Client: The target is a C_GCAxxG_C_C family protein: MGQNNDVCQECLRYYNSGKTGGLNCAESTLKGVATYLGLESDAIYRIATPFGGGLARNGYLCGSLAAGLMLIGLKYGRTSPDQERKVANDQADLLLKKFMAEYGTINCRELTGIDLKDPTQVKEKKQQVHETVCRPLVANVCRWVTEILSAE

The starting nanobody, numbered sequentially along its chain: QVQLVESGGGLVQAGGSLRLSCAASGRTDSIAAMAWFRRAPGKEREFVAAINLVFGFTYYTDSVKGRFTISRDHAKNTVSLQMNSLRPEDTAVYYCAAKGPGRSTVSSYSSWGQGTRVTVSA

Structure prediction before any mutation:
């Protein structure tokens, strides 16, 4: 119960600014949830960097959602073709259903209404979009994925 | 509300092996990681090994890598430390510790066992 607010605060502590003072949405989700759950591995956290801004700022897959799936993979993923992948996919589907129910799309461009490769839009819109769309979204994803990872 | 009980300590000659166990009871659903620390005579407690119970990752201090293995028994809420190729400098009281989920700025191991003594003779 208090766990949901604490993990959100940890992820948002990393995601305090999309410009200079923080990690991107993917990095913040991955590192925030993982460190909240006691994982310490900077090597793993580096994987999330190019997922920010909807895959390298292209406005595609939401970076926070992608990081949530990475977290599910860290717990339930496989390293051999003779291992089952169903559990990982079922848990991923739970996160995706929550995300789609809340937002109706997985595309960063559609969620934010901003073209991150347009310097004028970034200057005019990014801070407001960060505060009103992406920070609440990161908090939700962090909460949802932590609930999924803790359900056992 | 987590109780930790270590076992498996003893006297062993250099080059030998020991297996330590740590049984957790109580609110074990609140444990995110378990670890072994050790305190040699006249020294401060130092980290030895940890296992994250959510993701399964393990961590070791440099001096024990390749010689010690931390592992988990899912059926028994037990974490073990297999110590091989023991050296006199591994002589210490070994403590089991546990920590729950928490923000990185305040997270620390909050539950501790009473320790088990390991003595490695030359």
């Amino acid at each position: 119960m208090g766990q949901n607010n604490d993990v959100c605060q940890e992820c948002l502590r990393y995601y305090n600014s999309g410009k200079t003072g923080g990690l991107n949405c993917a990095e913040s989700t991955l590192k925030g949830v993982a460190t909240y759950l006691g994982l310490e591995s900077d090597a793993i956290y580096r994987i999330a960097t190019p997922f920010g801004g909807g895959l390298a700022r292209n406005g595609y897959l939401c970076g926070s959602l992608a990081a949530g799936l990475m977290l599910i993979g860290l717990k339930y993923g496989r390293t051999s073709p003779d291992q089952e992948r169903k559990v990982a996919n079922d848990q991923a589907d739970l996160l995706l259903k929550k995300f789609m129910a809340e937002y109706g799309t997985i595309n960063c461009r559609e969620l934010t209404g901003i073209d991150l490769k347009d310097p004028t839009q970034v200057k005019e819109k990014k801070q407001q979009v960060h505060e009103t769309v992406c920070r609440p979204l990161v908090a939700n994803v962090c909460r949802w994925v932590t609930e999924i990872l803790s359900a056992e | 509300q987590v109780q930790l009980v270590e076992s498996g300590g003893g006297l062993v000659q250099a080059g030998g092996s020991l297996r330590l166990s740590c049984a957790a009871s109580g609110r074990t659903d609140s444990i995110a990681a378990m670890a072994w620390f050790r305190r040699a005579p006249g020294k401060e407690r130092e980290f030895v090994a940890a296992i994250n119970l959510v993701f399964g990752f393990t961590y070791y201090t440099d001096s024990v890598k390749g010689r010690f293995t931390i592992s988990r028994d899912h059926a028994k809420n037990t974490v073990s430390l297999q110590m091989n190729s023991l050296r006199p400098e591994d002589t210490a009281v070994y403590y089991c510790a546990a920590k729950g989920p928490g923000r990185s700025t305040v997270s620390s191991y909050s539950s501790w066992g009473q320790g088990t003594r390991v003595t490695v003779s030359a």

Consultant: Every structure and outcome I describe is a computed prediction, unverified by measurement.

Client: What does F55M, in the binder's CDR2, do to the strength of the complex?

Consultant: It is predicted to weaken it greatly, so the starting design stays. Phe55 nestles among the target's Ala34, Leu37, Leu39, Leu74, Lys75 and Leu149. With methionine, no reliable binding arrangement emerges. This largely hydrophobic pocket probably needs a broad, rigid ring more than a flexible chain.

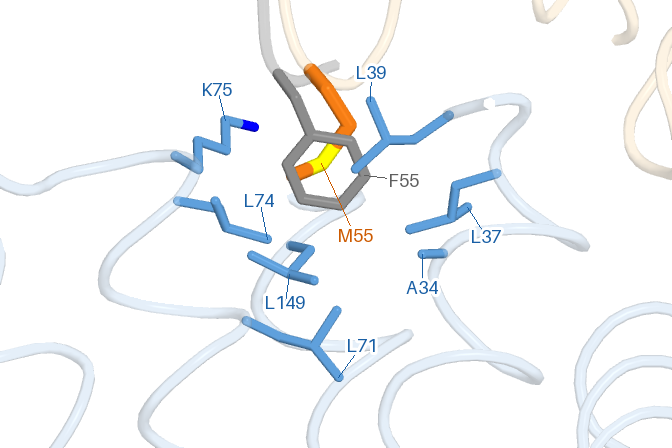
F55M near target Leu37, Leu39, Leu74 and Leu149, with the old side chain gray, the new one orange and target residues blue. The close-ups each come from a single predicted structure, whose polar contacts are dashed; the discussion ignores those that don't recur across predictions.

Client: Would the P101K variant, changed in CDR3, bind more weakly than the starting design, or more strongly?

Consultant: More strongly, by prediction, and P101K is carried forward. Lysine lies against the target's Tyr36 and Leu37 just as proline does, while the binder's Phe57 loses touch with target Ile44. These contacts don't explain the gain.

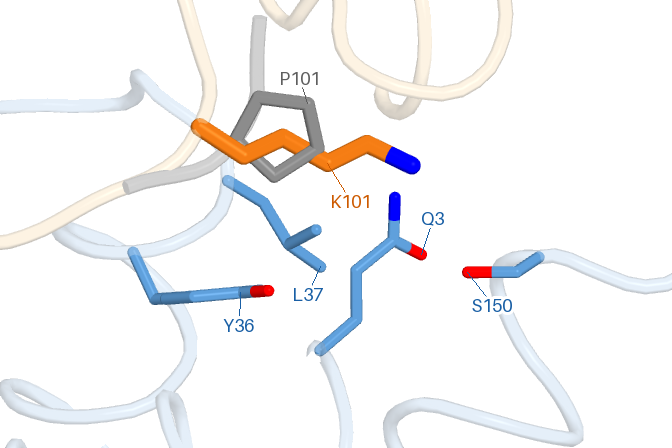
P101K beside target Tyr36 and Leu37.

Client: Can you tell me whether V54E with Y59W, both in CDR2, improves or worsens binding?

Consultant: The pair worsens predicted binding severely and is dropped. Beforehand, Val54 rests on target Leu37 and Tyr59 grazes target Leu39; afterward, the binder cannot be placed with confidence. A charge beside leucine may be costly, or tryptophan too bulky, but this step cannot separate the two.

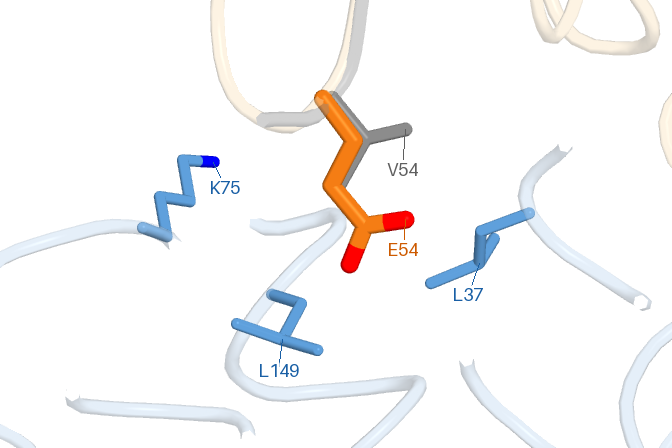
V54E laid onto the earlier design's pose, near target Leu37, Lys75 and Leu149.

Client: True or false: S30F, in CDR1, would boost affinity.

Consultant: False; predicted affinity stays about level, and Ser30 remains. Serine only brushes the target's Gln3, and phenylalanine finds no lasting partner, so the added hydrophobic surface apparently goes unused.

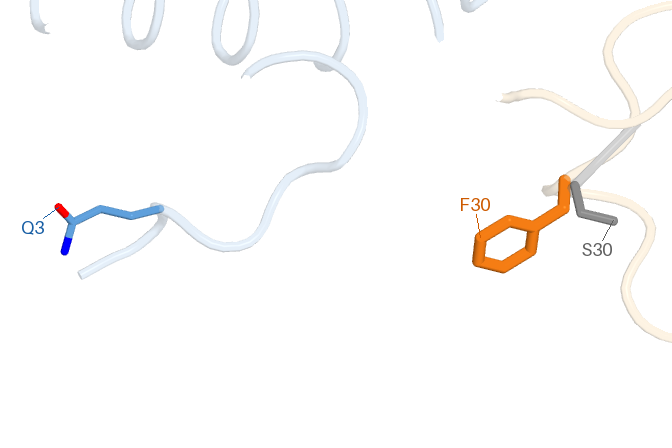
S30F with target Gln3.

Client: What does R103W, in CDR3, do to the complex?

Consultant: It weakens the modelled complex and is not kept. Arg103 lies against target Glu10, close to the like charge of target Arg13. Tryptophan removes that repulsion and touches the target's Gln9, Glu10 and Arg13, but a large aromatic group may be a poor match for this polar stretch of helix.

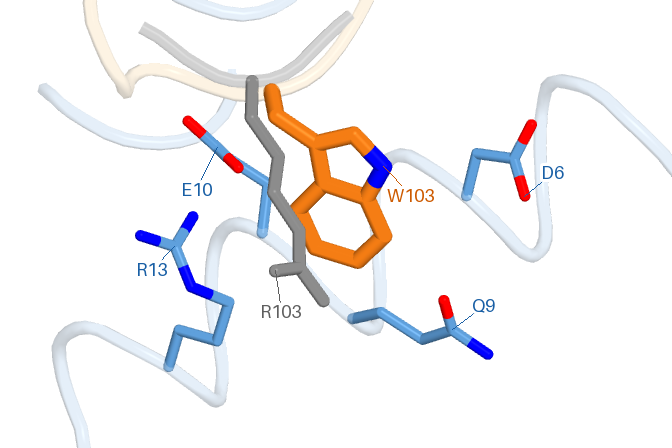
R103W near target Gln9, Glu10 and Arg13.

Client: Would a CDR3 variant with G100F and R103P bind more weakly than the best design so far, or more strongly?

Consultant: More strongly, the prediction says, so both changes join P101K. Position 100 has no stable contact with the target as either residue. Pro103 only skims the target's Glu10, Arg13 and Tyr36. Losing the positive charge near Arg13 without adding bulk might help, as might a stiffer loop, but neither change can be credited alone.

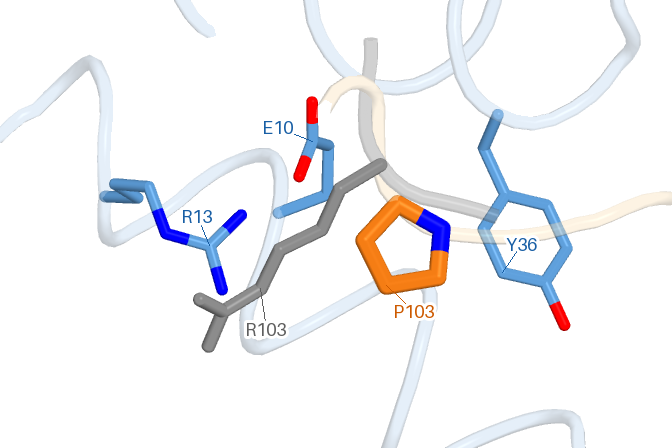
R103P near target Glu10, Arg13 and Tyr36.

Client: Does F57M, in CDR2, improve or worsen binding?

Consultant: Neither; it looks neutral in the prediction, and Phe57 stays. In the best design so far, the ring touches the target's Leu39, Ile44 and Leu74. Methionine keeps Leu39 and Ile44, which suggests that a hydrophobic chain can stand in for the ring here.

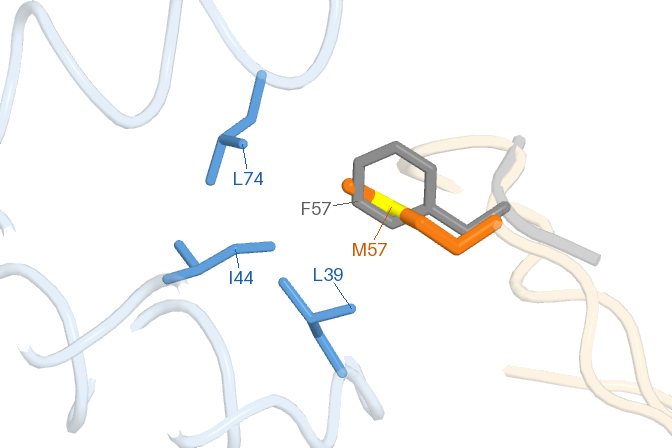
F57M with target Leu39, Ile44 and Leu74.

Client: True or false: F57D, together with G102M in CDR3, would raise affinity.

Consultant: False; computed affinity falls sharply, and both are discarded. Asp57 keeps target Leu39 but loses Ile44 and Leu74, and it brings a charge to a greasy patch. Met102 retains glycine's backbone hydrogen bond to the backbone of target Tyr36, though a side chain there might strain the loop. Either change, or both, could be responsible.

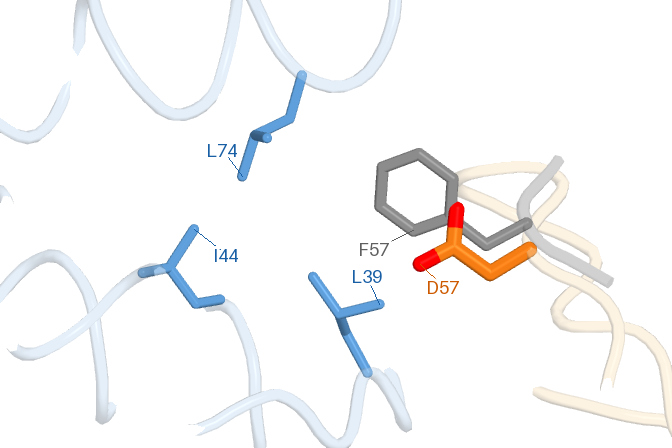
F57D with target Leu39, Ile44 and Leu74.

Client: What does F57I do to the strength of the complex?

Consultant: Nothing notable is predicted, so Phe57 is retained. Isoleucine reaches only target Leu39, as aspartate does. Giving up the target's Ile44 and Leu74 therefore seems to cost little, at least while the side chain stays hydrophobic.

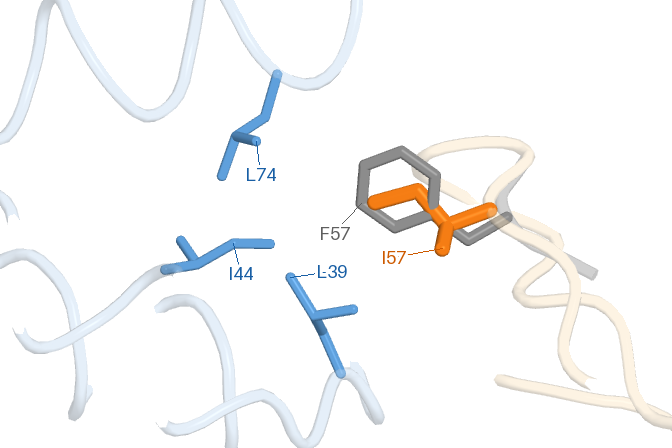
F57I with target Leu39, Ile44 and Leu74.

Client: Would the F55L variant bind more weakly or more strongly?

Consultant: More weakly, as modelled, and it is set aside. Leucine holds on to the target's Leu37 and Leu39 but lets go of Leu74, Lys75 and Leu149. The binder's Val54 picks up a backbone hydrogen bond to Lys75 and a contact with Leu149, while its Ser104 loses a hydrogen bond to target Glu10. The smaller side chain seems to underfill the pocket, and its neighbour's gains apparently don't compensate.

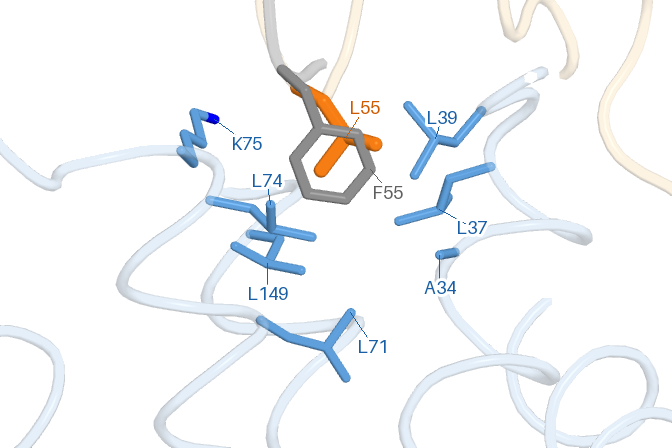
F55L among target Leu37, Leu39, Leu74, Lys75 and Leu149.

Client: Can you tell me whether G102N improves or worsens binding?

Consultant: It worsens predicted binding, so Gly102 stays. The backbone hydrogen bond with target Tyr36 survives, leaving the loss unexplained by contacts. Glycine can bend and fit in ways other residues find difficult, and the loop may depend on that.

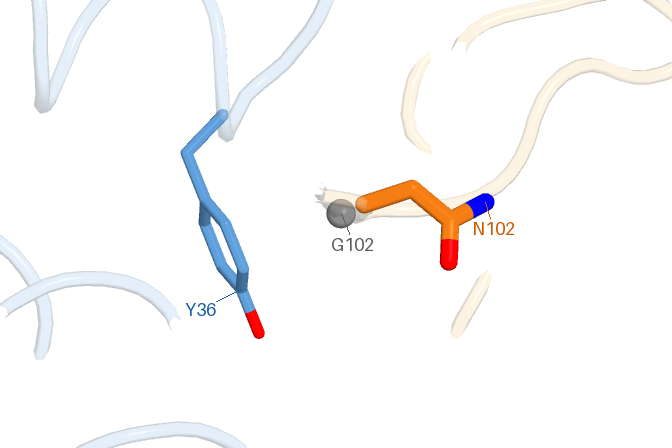
G102N beside target Tyr36.

Client: True or false: F55H with G102E would boost the binder's affinity.

Consultant: False; expected affinity drops steeply, and neither is kept. Phe55's pocket contacts and Gly102's bond to target Tyr36 give way to a complex with no dependable arrangement. Histidine is smaller and more polar than phenylalanine, and glutamate adds bulk and charge. Both positions have proved sensitive alone, so both may contribute.

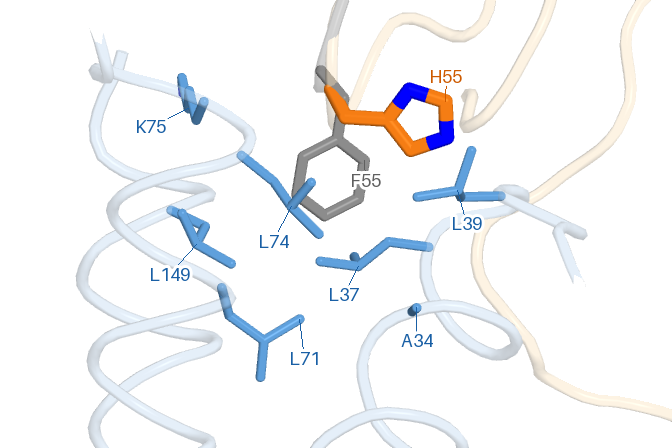
F55H laid onto the earlier design's pose, among target Leu37, Leu39, Leu74 and Leu149.

Client: What does S104Q, in CDR3, do to the complex?

Consultant: Its predicted strength hardly moves, and Ser104 remains. Glutamine gives up serine's side-chain hydrogen bonds to the target's Glu10 and Tyr14, keeps the backbone bond to Glu10, and leans on target Thr35. The trade may be even, or the backbone bond may be what matters.

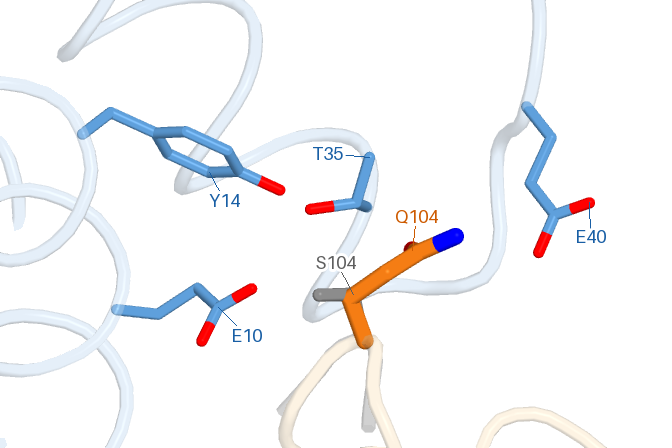
S104Q near target Glu10, Tyr14 and Thr35.

Client: Would F57D combined with S104T bind more weakly than the best design so far, or more strongly?

Consultant: More weakly, by prediction, so the pair is dropped. Threonine preserves serine's hydrogen bonds to target Glu10 and Tyr14, whereas Asp57 again touches only target Leu39. Since isoleucine gets by with that same contact, aspartate's charge is the likelier culprit, though no step tests it alone.

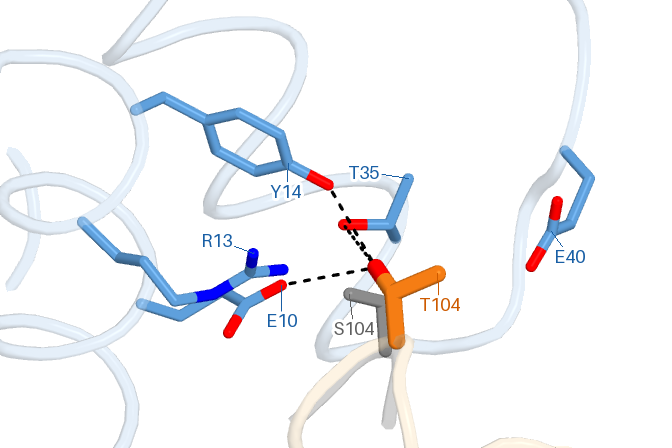
S104T near target Glu10, Arg13 and Tyr14.

Client: Do K101W and G102W together improve or worsen binding?

Consultant: They worsen modelled binding greatly and are rejected. Lys101 lies along the target's Tyr36 and Leu37, with Gly102 bonded to Tyr36's backbone, but the variant has no trustworthy placement. Adjacent tryptophans plausibly crowd a segment that must approach the target closely.

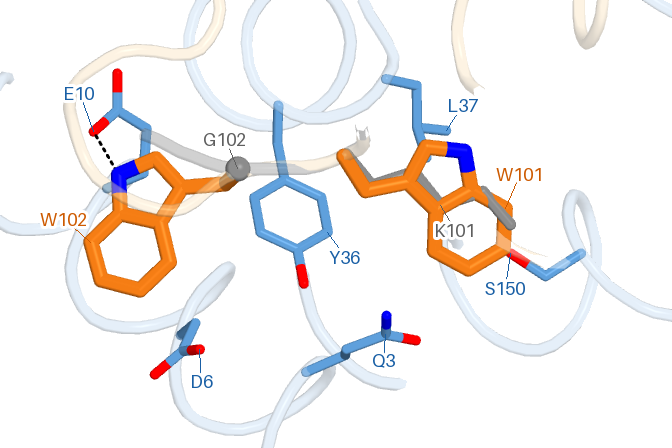
K101W and G102W near target Glu10, Tyr36 and Leu37.

Client: True or false: A33V, in CDR1, would increase affinity.

Consultant: True, predicted affinity goes up, and A33V is carried forward. Alanine makes no consistent contact, whereas valine reaches Gly38 in a target loop. Glycine leaves its backbone exposed, and a slightly larger hydrophobic side chain probably fills the space above it.

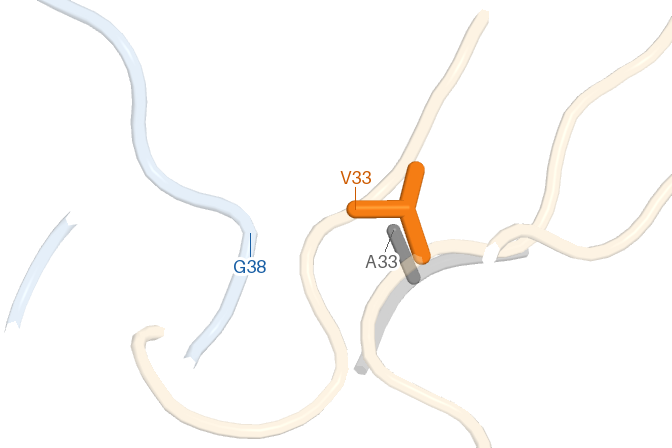
A33V beside target Gly38.

Client: What does F55Y do to the strength of the complex?

Consultant: It is predicted to weaken it severely, so Phe55 stays. Tyrosine still meets the target's Leu37, Leu39, Leu74 and Lys75 but loses Leu149. Its only addition is a hydroxyl, which may be costly to bury without a hydrogen-bond partner or may push the ring out of position.

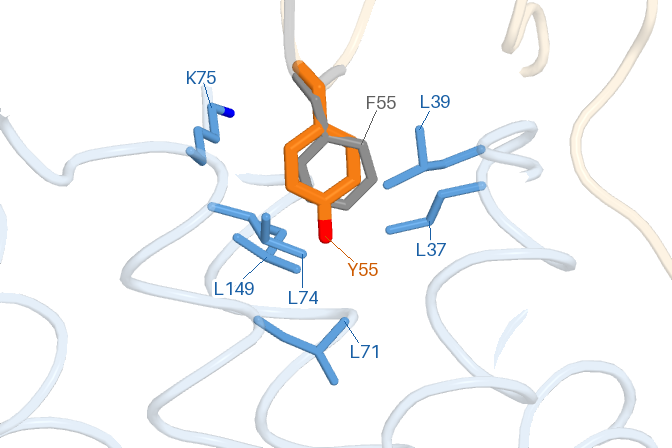
F55Y among target Leu37, Leu39, Leu74, Lys75 and Leu149.

Client: Would the T105N variant, changed in CDR3, bind more weakly or more strongly?

Consultant: Probably neither; the predictions are roughly equal, and Thr105 is kept. Threonine just grazes target Arg13 and asparagine has no persistent contact, so this position seems peripheral.

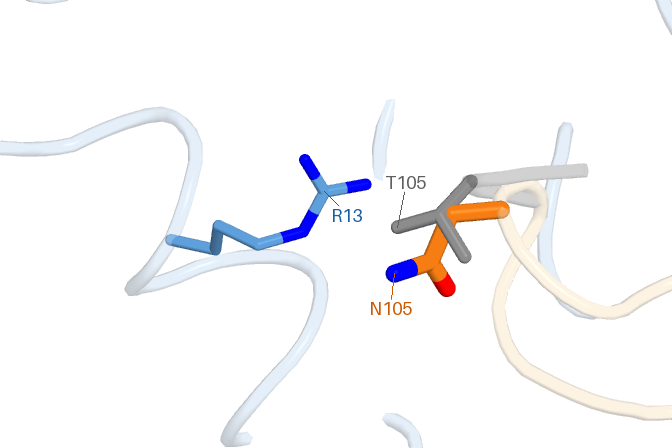
T105N with target Arg13.

Client: Which design comes out best overall?

Consultant: The one carrying A33V, G100F, P101K and R103P. It is predicted to bind far better than the start, with a confidently modelled interface.

Its sequence: QVQLVESGGGLVQAGGSLRLSCAASGRTDSIAVMAWFRRAPGKEREFVAAINLVFGFTYYTDSVKGRFTISRDHAKNTVSLQMNSLRPEDTAVYYCAAKFKGPSTVSSYSSWGQGTRVTVSA

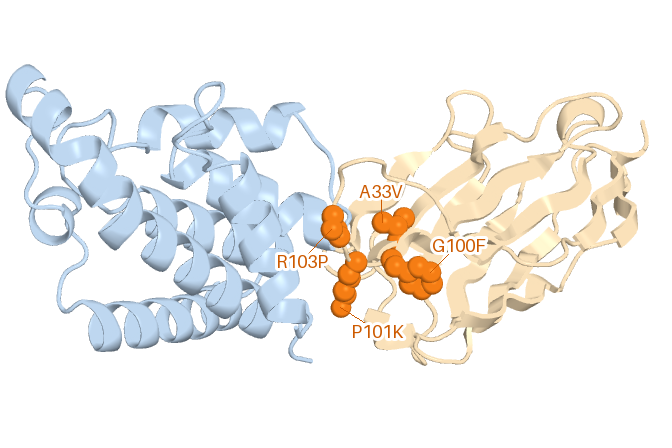
The whole final complex, with the target pale blue, the binder pale orange and side chains that differ from the start as orange spheres.

Client: What does this target want from a binder?

Consultant: The predictions favor hydrophobic cover for the target's Leu37, Leu39 and Leu74, flanked by hydrogen bonds. Above all, they favor phenylalanine at binder position 55, which also reaches target Lys75 and Leu149; methionine, leucine and tyrosine each fare worse. Position 57 is more forgiving, accepting phenylalanine, methionine or isoleucine. Nearby, the binder's Ala32 and Val54 rest on target Leu37, its Val33 covers Gly38, and its Asn52 bonds to the backbone of Leu37 and Gly38.

In CDR3, they favor lysine over proline at 101, glycine at 102 against target Tyr36, and Phe100 with Pro103 as a pair. Ser104 bonds to target Glu10 and Tyr14, though glutamine does about as well, and Ser107 bonds to target Glu40.

They argue against replacing Phe55 or Gly102, and against tryptophan at 103. Less certainly, because those changes come in pairs, they also disfavor acidic residues at 54 or 57 and bulky rings at 101 and 102.